The target is the ribonuclease P protein component from Thermodesulfobacteriota.

Target sequence: MSRLSEQNEKPFRASHPCQPEKEGPLAAYRLDQRFRPCERLRRRREFDRVYQKGRRLYLPYLKVLLLPNDLGYARLGLSVSRKFGKAVKRNRAKRILREIFRRHKELFPASHDVVLAPRTEILNKRQEEILADLQKLFEKYEKNRSHTHKTL

Starting minibinder: MNEFYDKSLELLKEFAEKKGVELDIDFVKELLEYTLEEFEEEMGDNGDLVDFLDWVQDMLLDYYEPTPENEALSQILIEVMDYVEDEEEAEAQ

The two are predicted to dock like this:
């Protein structure tokens, strides 16, 4: 009997693809506003690929890296190092960025791996300000990407 | 058992007791075990205890519902991380 090997599987990602809930109004609400396991970048290899090949965009308080993927949805990785500050501040920054992604997935370029690397100044920004800045940044990115691909 | 696992479990129990918070020990052990597997694969010899605890916090917040119990555990993790960071600063001086 192999209790430990059966219990060592990761219950939230074992063998299933990214699957939204499919029933009722609560399912639609949860689908639109959840940060699902398949939407997360966690592996070093995934981050390295984005850092090596991704497009870098900048706000005064946030570096944004974007790399196309073939998944049909955006994935989010957060890069908040010890240089950012103490654990309480790092946790606040991570929660701010997770919330923005969960509530505003449509803002992020579809079929992209997105890495967000904030500076401590993000803690002094209102969520509405961050959303407006990201909207402008992503709209410019999408417009420039469309023109470049069409001419080539 | 791994040094990061053992030390993390010890500190989490200690800080929970000081705050009067009852931990689900079986869940905490499961969380630490899953995190350690990924941490060792991805970090090898390049991470320290604070890095490991950061990964535990990320695992908790990314994969589990924000129940009152999980939010309490998250706060304890933050306090443990700040404590370890403060000890490291004191030793450097």

Nothing here is measured in a lab: every structure and every effect on binding is a model's prediction.

The first design is E42S+D62P+E85F. The binder's E42 forms a salt bridge with target R43 and backbone hydrogen bonds with R44, while D62 pairs with target R40 and R98, and E85 with target R90. Carrying these mutations, the binder is predicted to bind far more weakly than the starting design. S42 merely rests against target R43, P62 against F35 and F85 against R82. Losing acidic partners for so many arginines probably hurts, and proline may also strain the helix.

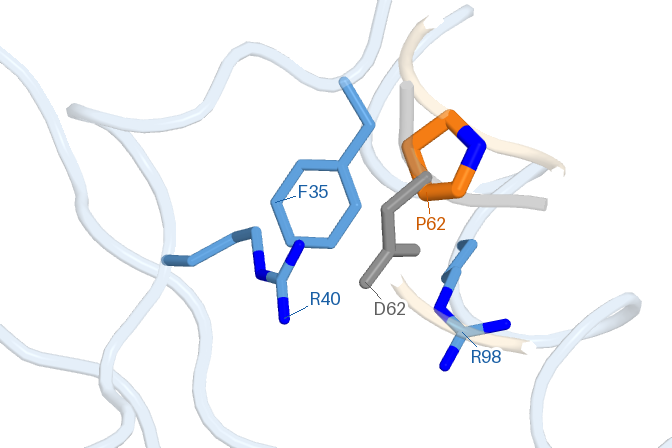
D62P near target F35, R40 and R98, with the old side chain gray, the new one orange and target residues blue. Dashes in these pictures mark polar contacts in a single prediction; the description keeps to bonds found in a majority of the models.

Next comes M43E+M59R, in which the outgoing methionines only graze target R44 and R42, respectively. The predicted result is a gain, and this becomes the working design. The binder's new E43 forms a salt bridge with target R44, a plausible benefit. Its R59 sits near the like charge of target R42, which offers no obvious explanation, and neither mutation is tried alone.

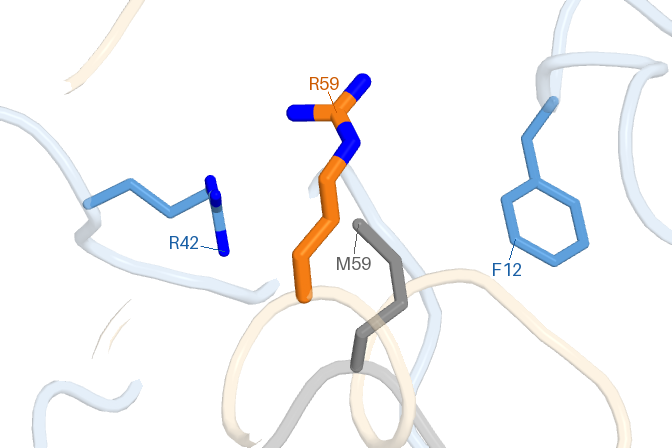
M59R with target F12 and R42.

D51E+M81F changes an aspartate paired with target R82 and a methionine lying against target A87. The computed effect on binding is a large reduction. The model cannot place this binder reliably, so there are no new contacts to interpret. Both side chains grow, and crowding is one possibility.

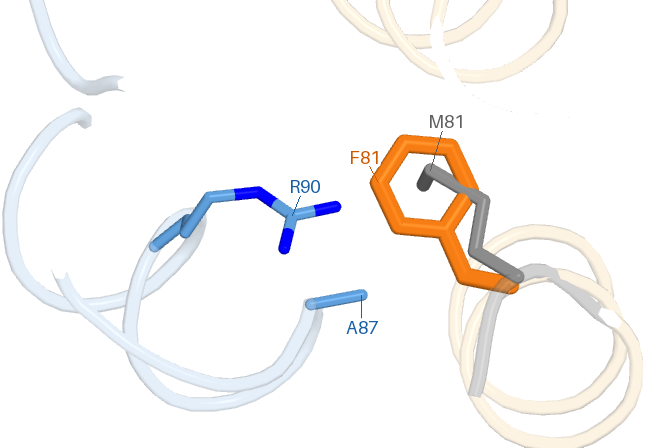
M81F laid onto the earlier design's pose, with target A87 and R90.

In E42Y+D54Q+D82N, the outgoing E42 grips target R43 and R44, D54 bridges target R90 and K94, and D82 hydrogen-bonds to the backbone of target A87. For predicted binding, the combination is severely detrimental. In a shifted pose, Y42 spreads across target R42, R43, R44 and F47, Q54 hydrogen-bonds to target R90 and N91, and N82 to the backbone of target A87 and V88. These neutral contacts apparently cannot replace the lost salt bridges.

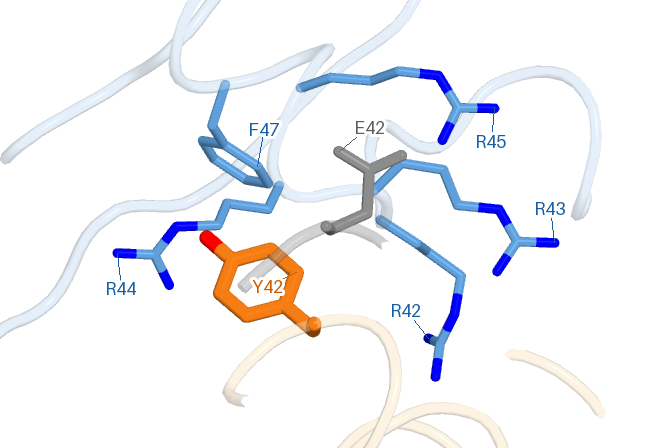
E42Y with target R42, R43, R44, R45 and F47.

E42D+I78V+E88D shortens the glutamate at target R43 and R44, the isoleucine against target A87, V88 and N91, and a glutamate paired with target R82. The variant is expected to bind more strongly and becomes the working design. The pose shifts: D42 keeps its predecessor's bonds and also nestles against target R44, V78 covers the same patch, and D88 has no lasting contact. The binder's R59 now hydrogen-bonds to the backbone of target R42, and its E38 lies against target R43. A snugger fit here may explain the gain.

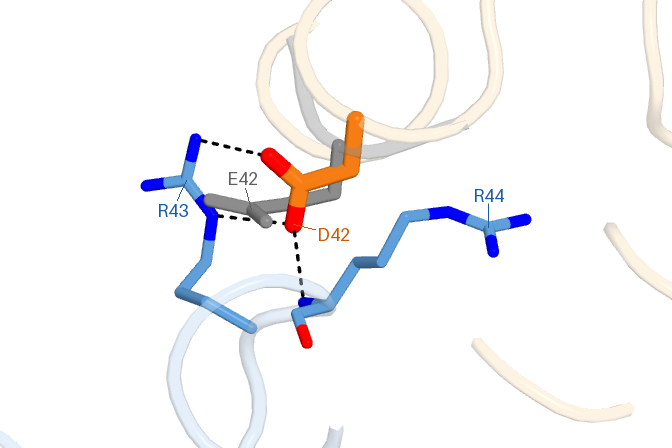
E42D with target R43 and R44, the old binder laid onto the new pose.

E38W+S74Y replaces a glutamate bridging target R42 and R43 and a serine hydrogen-bonded to target R95. The modelled interaction is much weaker than the working design's. W38 still touches both arginines but cannot balance their charge, and the binder's R59 loses its backbone bond. Y74 lies along target N91 and R95, hydrogen-bonding to N91. Aromatic surface seems a poor trade for the salt bridges.

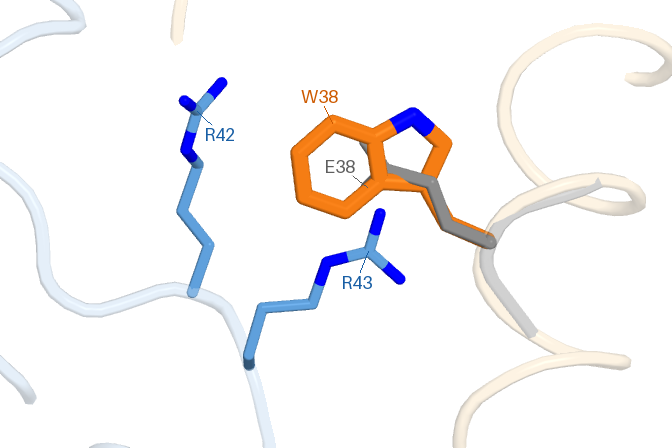
E38W with target R42 and R43, the old binder laid onto the new pose.

With Y34N+E43S+E71K, the outgoing Y34 brushes target R42, while E43 and E71 pair with target R44 and R95. The prediction is a loss in binding. The pose moves, S43 hydrogen-bonds to target R44, and neither N34 nor K71 finds a stable partner. Reversing the charge that faced target R95 is a likely cost, as is the broken bridge between the binder's D42 and target R43.

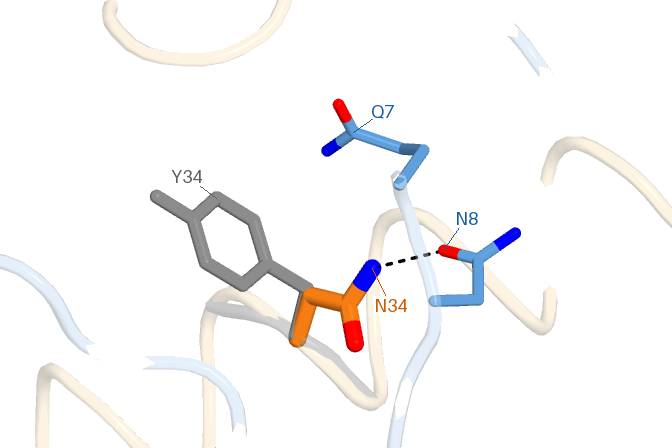
Y34N with target Q7 and N8, the old binder laid onto the new pose.

D51Y+E85F swaps the acids paired with target R82 and R90 for aromatic rings. The predicted effect is a steep reduction in binding. No trustworthy arrangement of the complex emerges, so the reason is uncertain, but neither ring supplies the negative charge that suits those arginines.

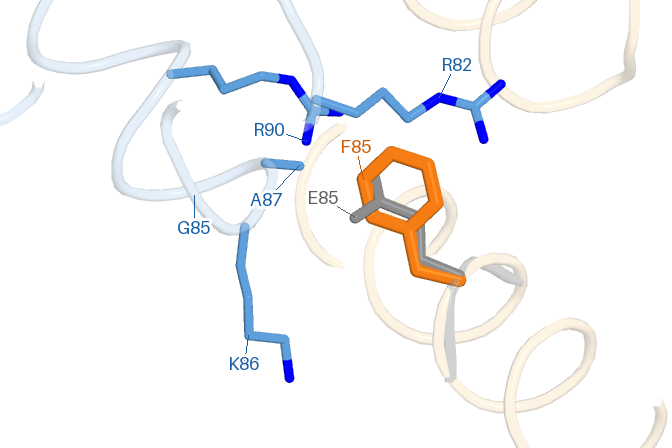
E85F laid onto the earlier design's pose, with target R82, G85, K86, A87 and R90.

E43M+L61M+V78I alters the glutamate paired with target R44, the leucine against target R95 and R98, and the valine against target A87, V88 and N91. In the model, the combination is about neutral, and the working design stays. M43 and M61 only skim their neighbors, while I78 keeps valine's contacts. Since positions 43 and 78 revert without an evident penalty, M43E and I78V may have contributed little to the earlier gains, unless effects cancel here.

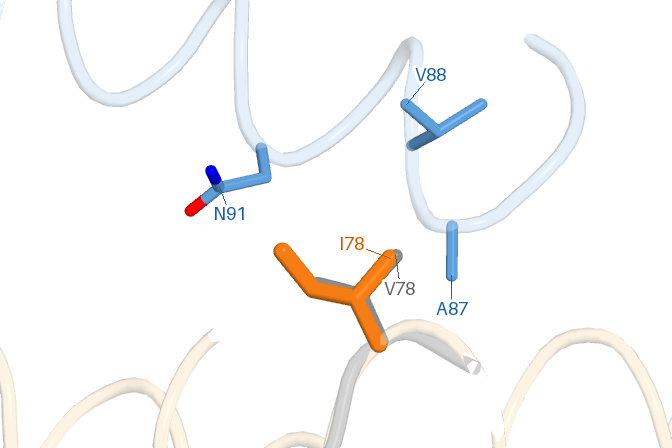
V78I with target A87, V88 and N91, the old binder laid onto the new pose.

In Y34E+R59Y+D82N, the binder's Y34 starts out brushing target R42, its R59 bonded to that residue's backbone, and its D82 against target K86 and A87, bonded to the A87 backbone. The variant is expected to bind far less strongly. The pose shifts, E34 finds no regular partner, and Y59 and N82 make only glancing contact. The lost backbone hydrogen bonds may matter more than the added bulk at 59.

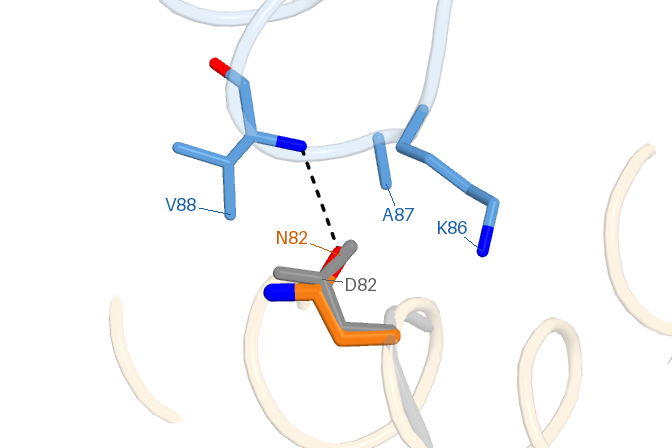
D82N with target K86, A87 and V88, the old binder laid onto the new pose.

E41N+D42A+D82G replaces the acids paired with target R43, including the aspartate bonded to the R44 backbone, along with the aspartate at target K86 and A87. The modelled interaction is weaker than the working design's. In a changed pose, N41 and A42 disengage and G82 just brushes target A87. These residues probably lack the charge and reach to hold either site.

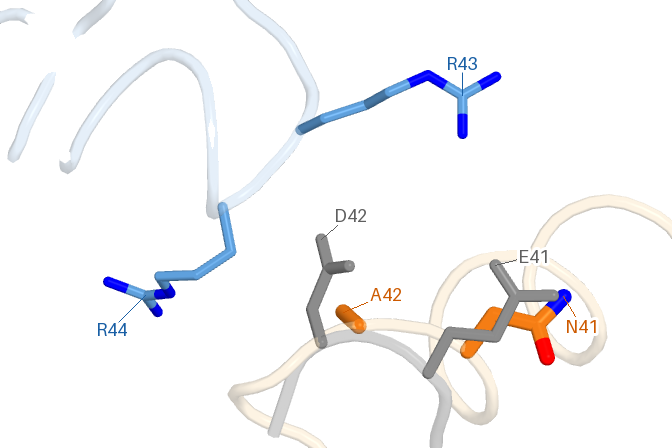
D42A and E41N with target R43 and R44.

For E41Q+V50I+W55L, the original residues bridge target R43, rest against target R82 and graze target R42, respectively. The computed result is a loss in binding. Q41 hydrogen-bonds to target R43, I50 keeps valine's contact, and L55 has no consistent partner. Trading a salt bridge for a neutral bond may contribute, though losing the tryptophan could also disturb the binder's own packing.

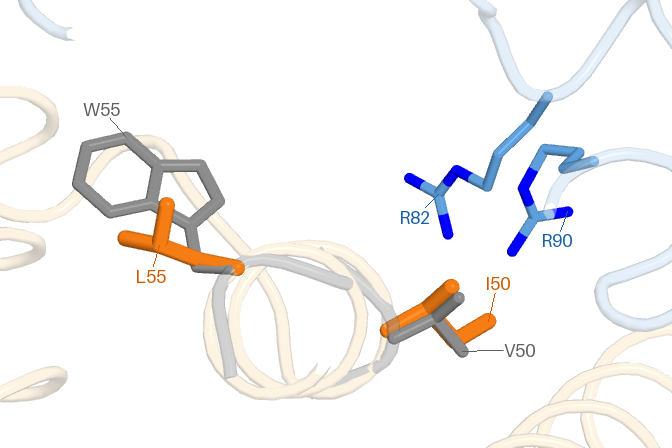
V50I and W55L with target R82 and R90, the old binder laid onto the new pose.

Q57N+V78N+D82N changes a glutamine bonded to target N91, the valine covering target A87, V88 and N91, and the aspartate at target K86 and A87. The predicted effect is a large drop in binding. N57 and N82 keep their hydrogen bonds, but N78 touches only target N91, and the binder's R59 lets go of target R42. A polar amide likely suits the small nonpolar patch poorly, and position 82 loses its charge beside a lysine.

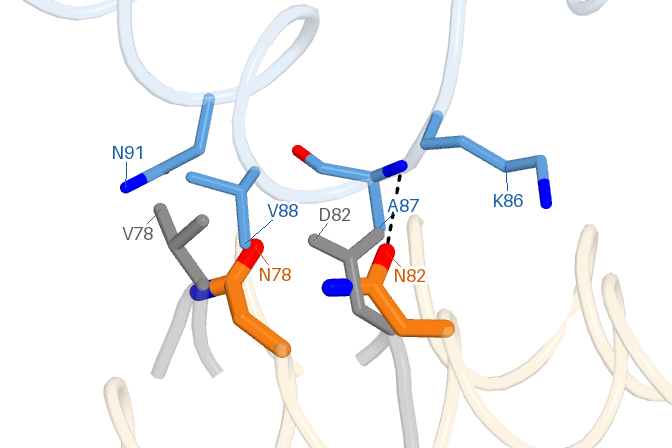
D82N and V78N with target K86, A87, V88 and N91.

In E41W+D48E+Y63L, the outgoing E41 and D48 pair with target R43 and R82, and Y63 lies against target P37 and R42. For modelled binding, this is strongly detrimental. The pose shifts, W41 and E48 make no lasting contact, and L63 retains only target P37. The binder's D42 also loses target R43, so the weakened hold on that arginine is a plausible cause.

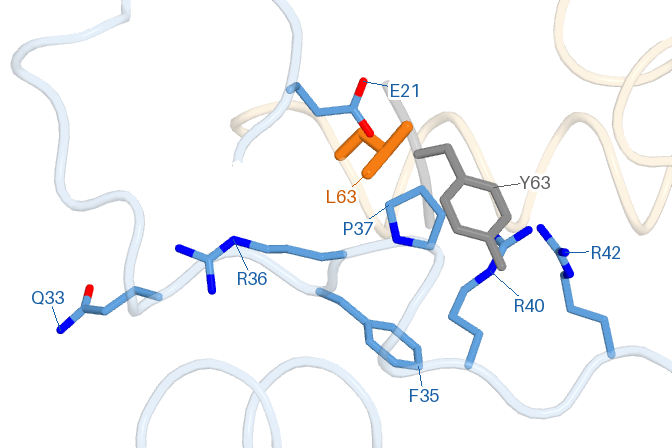
Y63L with target E21, Q33, F35, R36, P37, R40 and R42.

Y34L+D42Y+D54E replaces the tyrosine grazing target R42, the aspartate gripping target R43 and R44, and the aspartate bridging target R90 and K94. The variant is predicted to bind much less strongly. In a shifted pose, L34 has no firm contact and E54 keeps its bridges. Y42 touches target R43 and R44 without the salt bridge or backbone bonds, making it the likeliest cause.

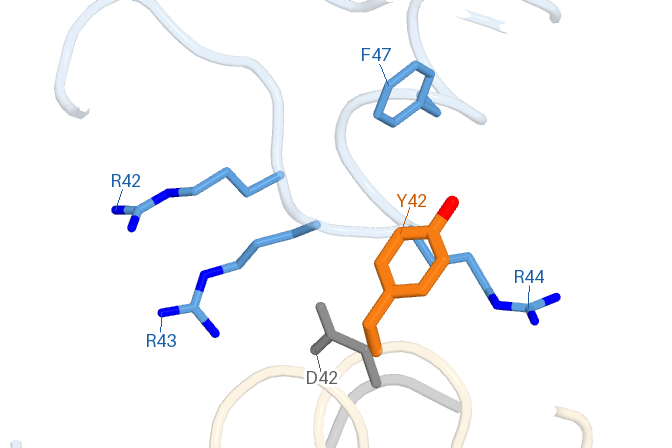
D42Y with target R42, R43, R44 and F47, the old binder laid onto the new pose.

D42G+E85Y changes the aspartate at target R43 and R44 and the glutamate paired with target R90. The computed interaction is far weaker than the working design's. The model settles on no dependable binding position, leaving the cause open, though both acids are gone and glycine may loosen the helix.

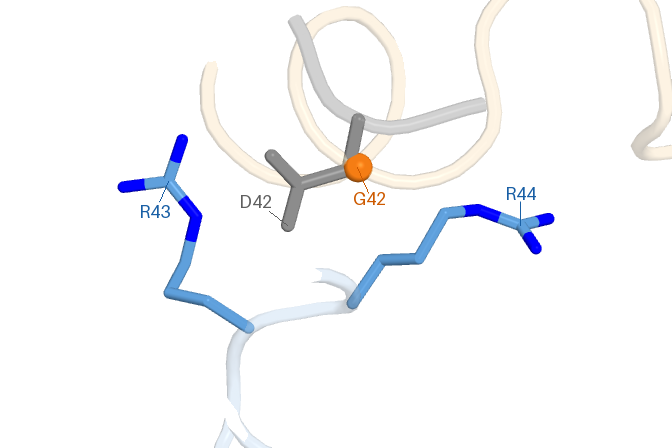
D42G laid onto the earlier design's pose, with target R43 and R44.

The best design overall carries M43E+M59R and E42D+I78V+E88D. It is predicted to bind far better than the start, with a confidently modelled interface.

Final sequence: MNEFYDKSLELLKEFAEKKGVELDIDFVKELLEYTLEEFEEDEGDNGDLVDFLDWVQDRLLDYYEPTPENEALSQILVEVMDYVEDEDEAEAQ

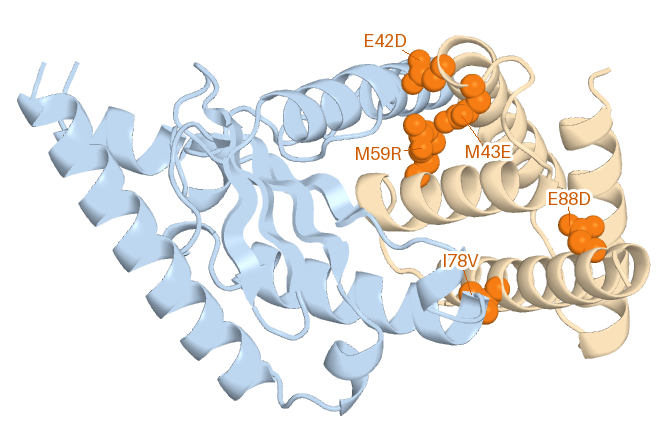
The final complex, with the target pale blue, the binder pale orange and side chains that differ from the start as orange spheres.

The predictions favor an acidic binder face matched to the target's arginines and lysines. The binder's E38, E41 and D42 hold target R42 and R43, with D42 also bonding to the R44 backbone. Binder acids at 48 and 51 meet target R82, those at 54 and 85 meet target R90, and those at 58, 62 and 71 cover target K94, R98, R40 and R95. The binder's D82 sits at target K86 and A87.

Between these charges, the predictions favor valine or isoleucine at binder position 78, and retain Y63 and R59 against target R42. Positions 43 and 61 appear to tolerate methionine. They disfavor replacing interface acids with aromatic rings, neutral amides, very small residues or lysine, and even lengthening an aspartate is not reliably safe. Because mutations always arrive in groups, the overall preference for well-placed negative charge is firmer than the verdict on any single position.